The target is a DUF2493 domain-containing protein from Streptomyces.

Target sequence: MRVMVTGSRKWADEAAVYDALWTVHQEHGPFELVHGDCSTGADALAHLWWSIVGQKLGCTEQRWPAAWEAHGKAAGPMRNRRMVEAGADLVLAFPLPEGSGTQMTMELARAAGIKVREVKHG

Starting nanobody sequence: QVQLVESGGGMVQPGGSLRLSCAASGFTLRNQVSHWVRRAPGKGPEWVSTIIVTYGVTSYADSVEGRFTISRDNAKNTLYLQMNSLKPEDTALYYCAKVSIDEEYFQGQYWGQGTQVTVSS

This is the structural model for those sequences.
């Protein structure tokens, strides 16, 4: 099972990310965690969860860093589109009101027929 | 304001034990993920242990597994690290940490002053 994390680089609620990933493991067992490898926010928290807990539970990780030097500001959106095009069984989304990248990825995932589970901040 | 105050460090011989404490103020540990991190002299931060309260999971770095135990006392709003069978390579400054939305850095953003652990003959 492939589970994609998308979310704000400003997402700071560590417990919310960990609880969402734990819930998927309880529902489906070991899964492949896929994320954009941002150094902050939901991606970073997902990576930390995998390092601390997920790996010991049999989960694997696939990181999709953006090519910032090659594409500048377009690198993030291009990476997100490529991740969705590669497919997933579930998207866990961690949006904040002030960003658009997570919302775009959620829209792309829904258009591709991928289930999206949105986690509320707060 | 948010504060983390580590204590309980000291000098012990190899094989000895210490119990570190981290008193939190300005926020409640009850619903948080809490970490212990250490810095040996001249080295960067090394993750030691994590407790995730929501589902009661503890996790440890391979180098301390079986020797260290993380725990929490909600009534005292205090995190603990019980360190047994200490080795010279455990010598480091030990910090408790949590992630903060007011900082742009990941991991260990709420560092206290740390508490020194020295393991030597």
């Amino acid at each position: 099972m492939r589970v994609m994390v998308t979310g704000s680089r400003k997402w700071a609620d560590e417990a919310a990310v960990y609880d969402a990933l734990w819930t998927v493991h309880q529902e489906h067992g070991p899964f492949e965690l896929v994320h954009g490898d941002c150094s902050t926010g939901a991606d970073a928290l997902a990576h930390l969860w995998w390092s601390i807990v997920g790996q010991k539970l049999g989960c694997t990780e696939q990181r999709w860093p953006a090519a910032w030097e090659a594409h500048g500001k377009a690198a993030g959106p291009m990476r997100n589109r490529r991740m969705v095009e590669a497919g997933a069984d579930l998207v866990l989304a961690f949006p904040l009101p002030e960003g658009s990248g997570t919302q775009m990825t959620m829209e792309l995932a829904r258009a591709a027929g991928i289930k999206v589970r949105e986690v509320k901040h707060g | 304001q948010v504060q983390l105050v580590e204590s309980g460090g000291g000098m012990v011989q190899p094989g000895g034990s210490l119990r570190l404490s981290c008193a939190a103020s300005g926020f409640t540990l009850r619903n948080q993920v809490s970490h212990w991190v250490r810095r040996a002299p001249g080295k960067g931060p090394e993750w030691v242990s994590t407790i995730i309260v929501t589902y009661g999971v503890t996790s440890y770095a391979d180098s301390v597994e079986g020797r260290f135990t993380i725990s929490r006392d909600n009534a005292k709003n205090t995190l603990y690290l019980q360190m047994n069978s200490l080795k010279p390579e455990d010598t480091a400054l030990y910090y408790c940490a949590k992630v903060s939305i007011d900082e742009e850095y990941f991991q260990g953003q709420y560092w206290g002053q740390g508490t020194q652990v020295t393991v030597s003959s």

All structures and binding effects are computed rather than measured.

## Trial 1: Y55D, Q107E

Binder Tyr55 (numbered sequentially) lies against target Asp19 and Trp22 and hydrogen-bonds to Trp49 and the Tyr18 backbone; binder Gln107 grazes target Leu48. The pair is strongly disfavored by the calculation. No reliable complex emerges, possibly because an acid replaces the ring beside Asp19, though neither mutation is isolated here.

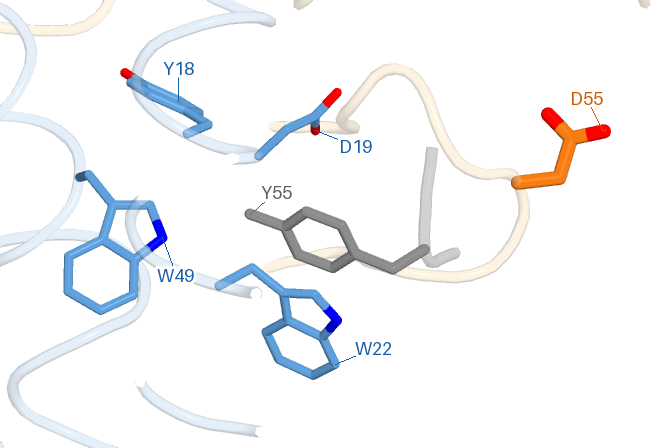
Y55D overlaid on the parent pose (old side chain gray, new orange), with target Tyr18, Asp19, Trp22 and Trp49 in blue. In every panel, a dashed line is a polar contact in that particular model; the text follows the consensus of the predictions, so the two can differ.

## Trial 2: H35N

His35, in CDR1, hydrogen-bonds to target Glu14. Asparagine brings a large predicted loss. The binder's placement becomes uncertain, perhaps because the shorter side chain cannot reach the glutamate.

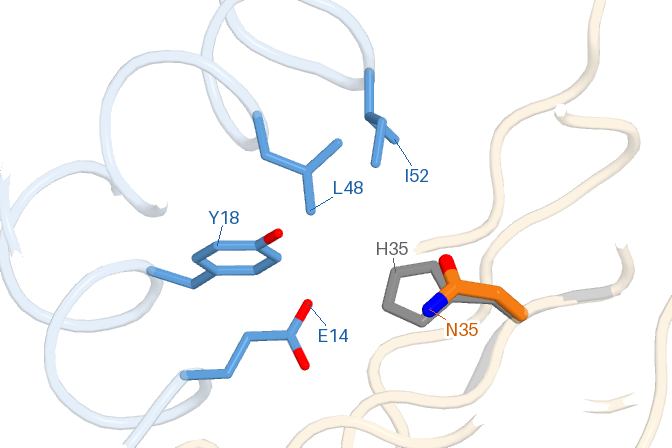
H35N overlaid on the parent pose, with target Glu14, Tyr18, Leu48 and Ile52.

## Trial 3: V57Y, V99D, S100R, I101V

Binder Val57, Val99 and Ile101 touch target Trp22, Glu14 and Ala12, respectively, while Ser100 has no stable partner. The calculation heavily disfavors this set. It finds no dependable binding mode; repulsion between the new Asp99 and target Glu14 is one possible cause.

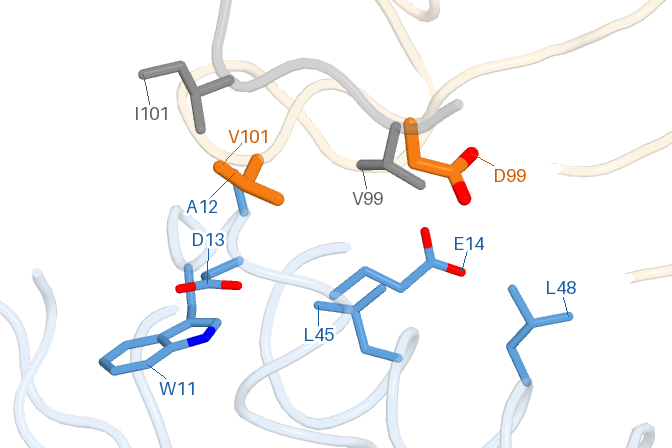
I101V and V99D overlaid on the parent pose, near target Ala12, Glu14, Leu45 and Leu48.

## Trial 4: V99H

Val99, the CDR3 residue resting against target Glu14, changes alone. The predicted loss is large. Without a trustworthy pose, one can only infer that a bigger, more polar side chain fits poorly here.

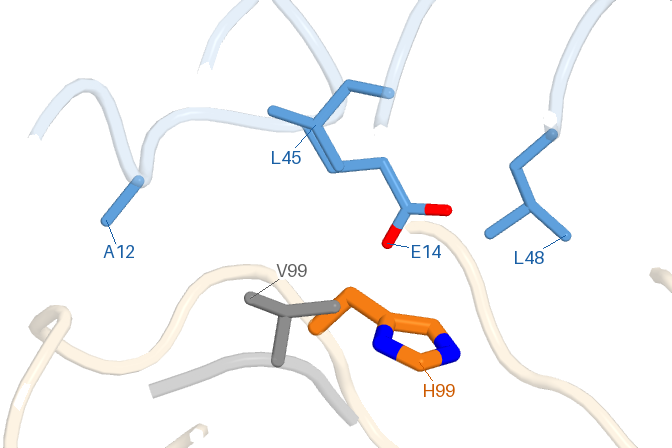
V99H with target Ala12, Glu14, Leu45 and Leu48.

## Trial 5: T54R, S100A, D102T, G108F

Binder Thr54 hydrogen-bonds to target Asp19, while Ser100, Asp102 and Gly108 make no persistent contact. The combination is favored by the calculation and becomes the parent sequence. Arg54 and Thr102 only brush target Asp19 and Thr40, respectively, but the binder's Glu104 backbone gains a hydrogen bond to target Ser39. CDR3 may sit better, although no single mutation can be credited.

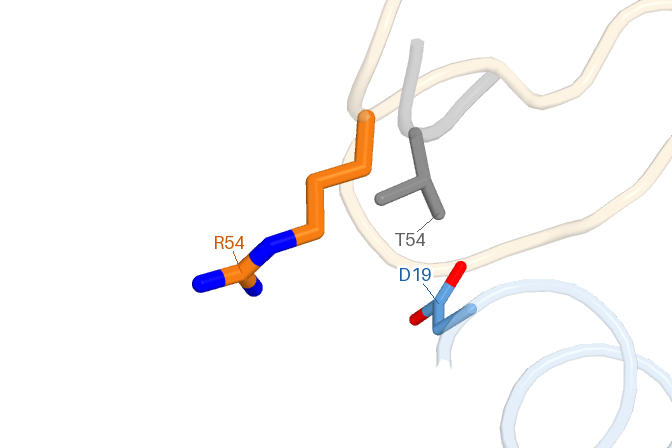
T54R beside target Asp19.

## Trial 6: V57T

Val57, in CDR2, leans on target Trp22. Similarly sized threonine produces a large predicted loss. It still touches Trp22, and binder Tyr55 gains a hydrogen bond to target Thr23, but binder Ser59 loses its packing against target Ile52. A hydroxyl may be costly to bury against the indole.

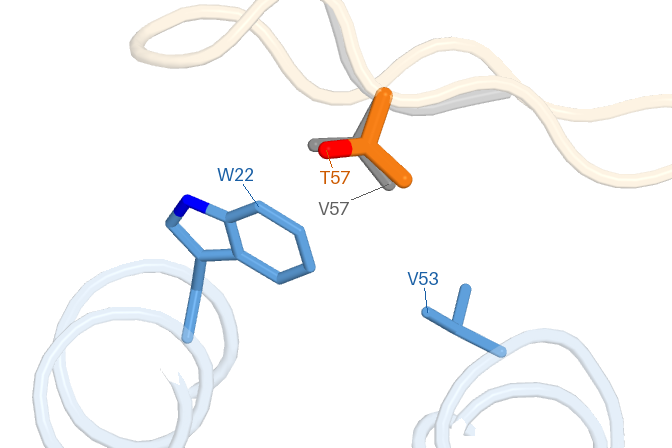
V57T with target Trp22 and Val53.

## Trial 7: V99F

In the parent sequence, Val99 contacts target Glu14, Leu45 and Leu48, and its backbone hydrogen-bonds to Glu14. The calculation disfavors phenylalanine. The ring touches Glu14 and Leu48, but the hydrogen bond and Leu45 contact disappear, suggesting that size matters as well as hydrophobicity.

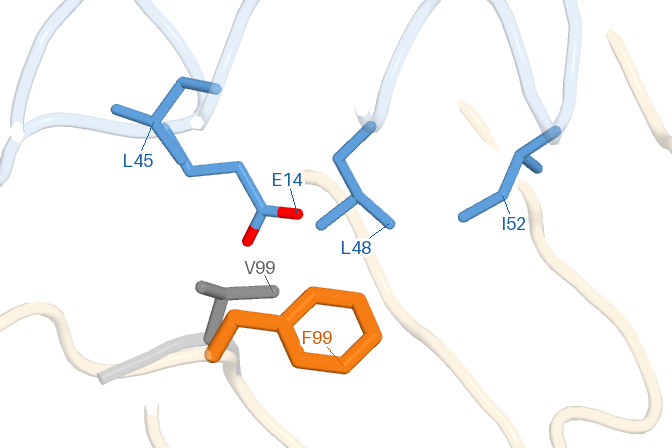
V99F with target Glu14, Leu45, Leu48 and Ile52.

## Trial 8: V33R, T50L, R54T, V99N

Binder Val33 covers target Glu14, Ala15 and Tyr18; Thr50 meets target Ile52; Arg54 grazes target Asp19; and Val99 sits among target Glu14, Leu45 and Leu48. Together, the mutations are strongly disfavored by the calculation. No convincing complex forms, plausibly because charged and polar groups replace interface valines.

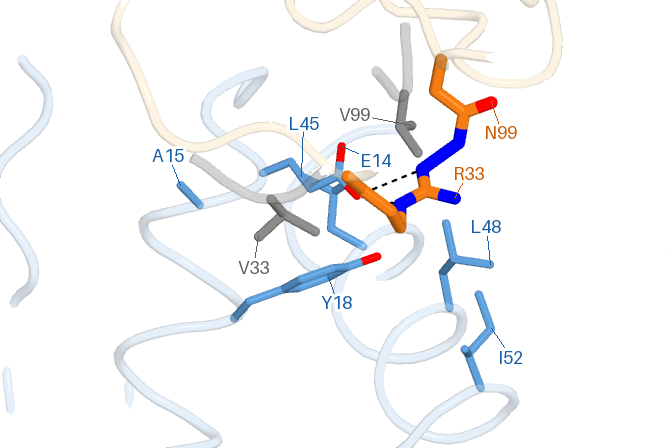
V33R and V99N near target Glu14, Ala15, Tyr18, Leu45 and Leu48.

## Trial 9: Y55D, E104T

Binder Tyr55 lies against target Asp19 and Trp22, and the Glu104 backbone bonds to target Ser39. The result is a predicted loss. Thr104 keeps that bond, whereas Asp55 disengages. Binder Ile52 and Arg54 now reach target Trp22, and binder Val53 reaches target Ala15, apparently without making up for the missing ring.

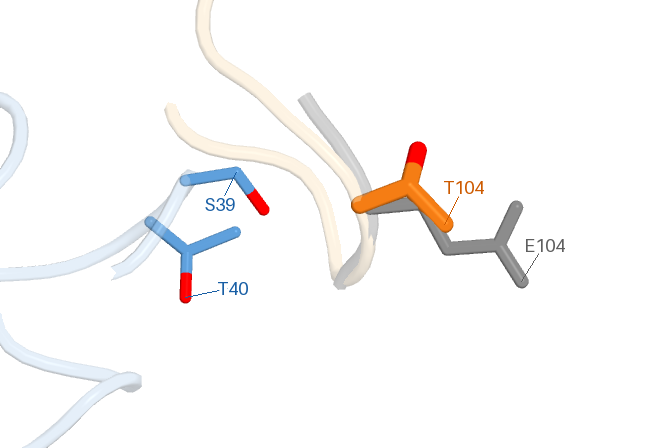
E104T with target Ser39 and Thr40.

## Trial 10: F106V

Phe106, in CDR3, contacts target Leu48. Valine yields a predicted gain and is carried forward. It nestles against target Ala44 and Leu45 and forms a backbone-to-backbone hydrogen bond with Ser39. The binder's Thr102 backbone bonds to target Thr40, while binder Ile101 trades target Thr40 and Leu45 for Lys10 and Ala12. The smaller side chain probably lets CDR3 approach the target loop more closely.

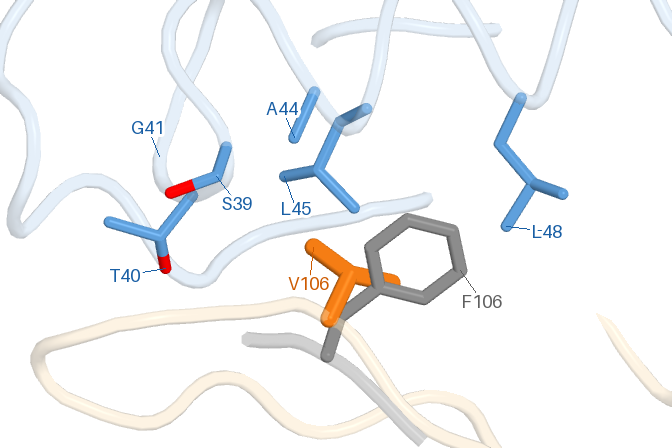
F106V with target Ser39, Thr40, Ala44, Leu45 and Leu48.

## Trial 11: Y55L, E103G

Binder Tyr55 touches target Asp19 and Trp22, and the Glu103 backbone hydrogen-bonds to target Arg9. This pair is disfavored by the calculation. Leu55 retains both contacts, but Gly103 loses the Arg9 bond and merely skims target Thr40. Binder Thr102 and Tyr105 lose their backbone bonds to Thr40, and Ile101 leaves target Lys10. Glycine may loosen CDR3, though losing the aromatic ring could also matter.

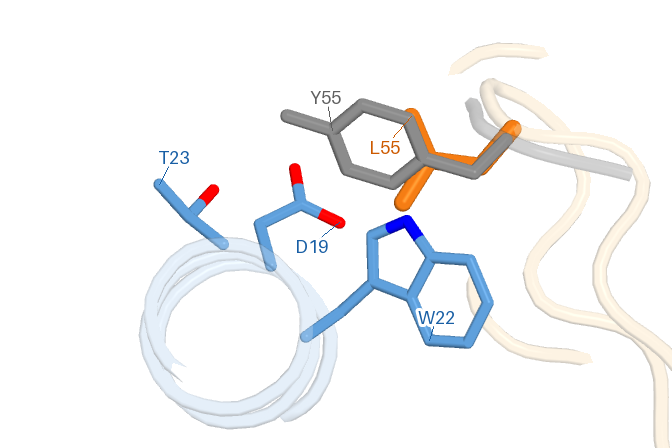
Y55L with target Asp19, Trp22 and Thr23.

## Trial 12: R54E, Y55R, T102N, Y105W

In the parent sequence, Arg54 forms a salt bridge with target Asp19, Tyr55 meets target Asp19 and Trp22, and the Thr102 and Tyr105 backbones bond to target Thr40. A predicted loss follows. Glu54 disengages, while Arg55 takes over the bridge and bonds to target Thr23. Asn102 keeps its backbone bond, but Trp105 does not. That loss and an acid near Asp19 may outweigh the gains, which include a bridge from binder Asp62 to target Lys56.

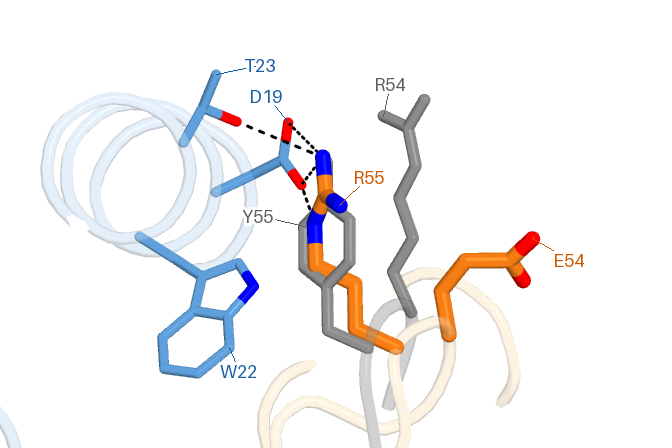
Y55R and R54E with target Asp19, Trp22 and Thr23.

## Trial 13: S34M, I101L

Binder Ser34 has no lasting target contact, and Ile101 touches target Lys10 and Ala12. The calculation favors the pair, which joins the parent sequence. Leu101 keeps Ala12 and exchanges Lys10 for target Leu45, plausibly a better hydrophobic match. Met34 stays off the interface, but could contribute indirectly.

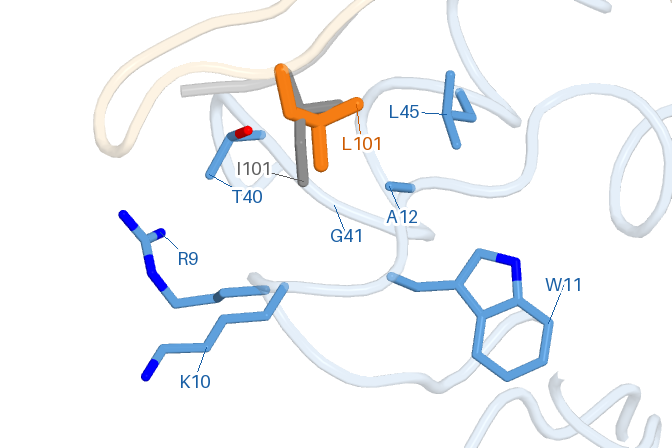
I101L near target Lys10, Ala12, Thr40 and Leu45.

## Trial 14: I52F, Y55R, E103G, E104T

Binder Ile52 contacts target Tyr18, Tyr55 contacts target Asp19 and Trp22, and the Glu103 and Glu104 backbones bond to target Arg9 and Ser39, respectively. These mutations incur a large predicted loss. Phe52 adds target Ala15 and Asp19, Arg55 bridges to Asp19, and Thr104 keeps its bond. However, CDR3 loses its bonds to target Arg9 and Thr40, and Leu101 leaves target Leu45, again consistent with Gly103 loosening the loop.

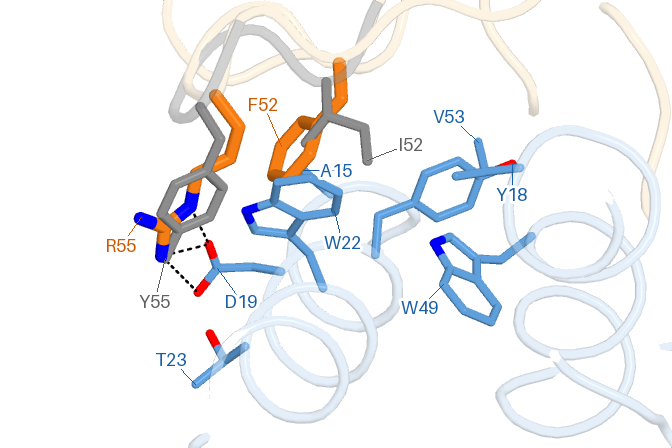
I52F and Y55R near target Ala15, Tyr18, Asp19 and Trp22.

## Trial 15: T50W

Binder Thr50 rests on target Ile52. Tryptophan is heavily disfavored by the calculation. It meets target Val53 instead, while binder Ser59 loses its hold on target Ile52 and Tyr55 leaves target Trp22. Despite a new salt bridge from binder Asp62 to target Lys56, the bulky ring seems to pry this region apart.

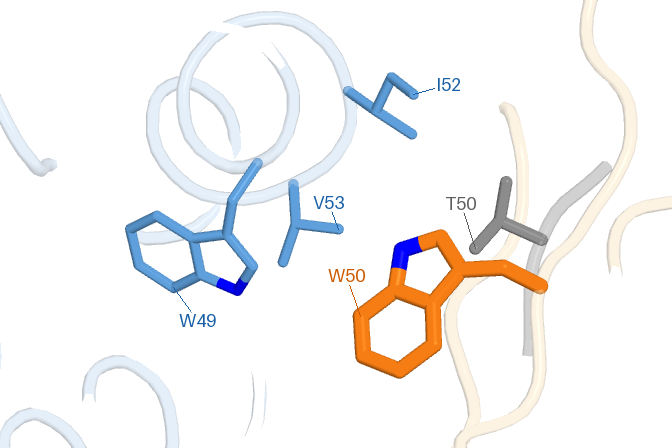
T50W with target Trp49, Ile52 and Val53.

## Trial 16: Y55D

Binder Tyr55, against target Asp19 and Trp22, now changes alone. Aspartate gives a predicted loss. It still touches Trp22 but places a negative charge near Asp19, so repulsion and reduced packing are likely causes.

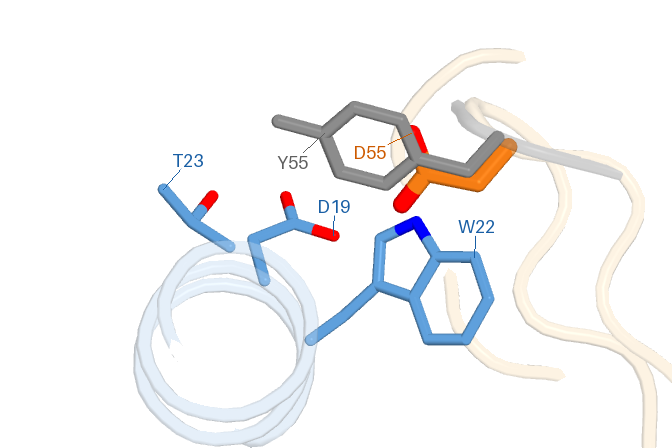
Y55D with target Asp19, Trp22 and Thr23.

## Final design and predicted preferences

The best design comes from trial 13. It carries S34M, T54R, S100A, I101L, D102T, F106V and G108F, for a large predicted gain over the start and a confidently modelled interface.

Final sequence: QVQLVESGGGMVQPGGSLRLSCAASGFTLRNQVMHWVRRAPGKGPEWVSTIIVRYGVTSYADSVEGRFTISRDNAKNTLYLQMNSLKPEDTALYYCAKVALTEEYVQFQYWGQGTQVTVSS

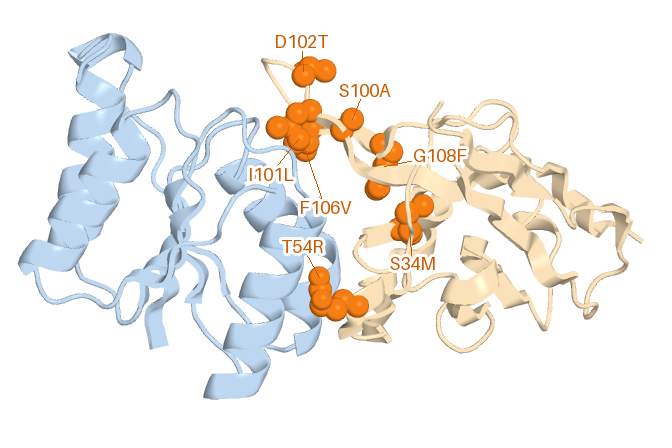
The final complex, with the target pale blue, the binder pale orange and side chains that differ from the start as orange spheres.

Around target Glu14, the predictions favor a hydrogen-bonding His35 and a compact, hydrophobic Val99 on the binder, alongside Val33. Near target Asp19 and Trp22, they favor aromatic Tyr55 and nonpolar Val57; Arg54 adds a salt bridge whose separate value is untested. Target Ile52 is met by small Thr50 together with Trp47 and Ser59, and target Lys56 by the binder's Tyr60 backbone and Glu65. Of that group, only Thr50 is varied.

In CDR3, the predictions favor aliphatic Leu101, valine over phenylalanine at 106, and a backbone from 102 to 105 that hydrogen-bonds to target Arg9, Ser39 and Thr40. They argue against bulk at binder positions 50 and 99, asparagine at 35, a hydroxyl at 57 and an acid at 55. Glycine at 103 also looks unfavorable, although it is tested only in combinations.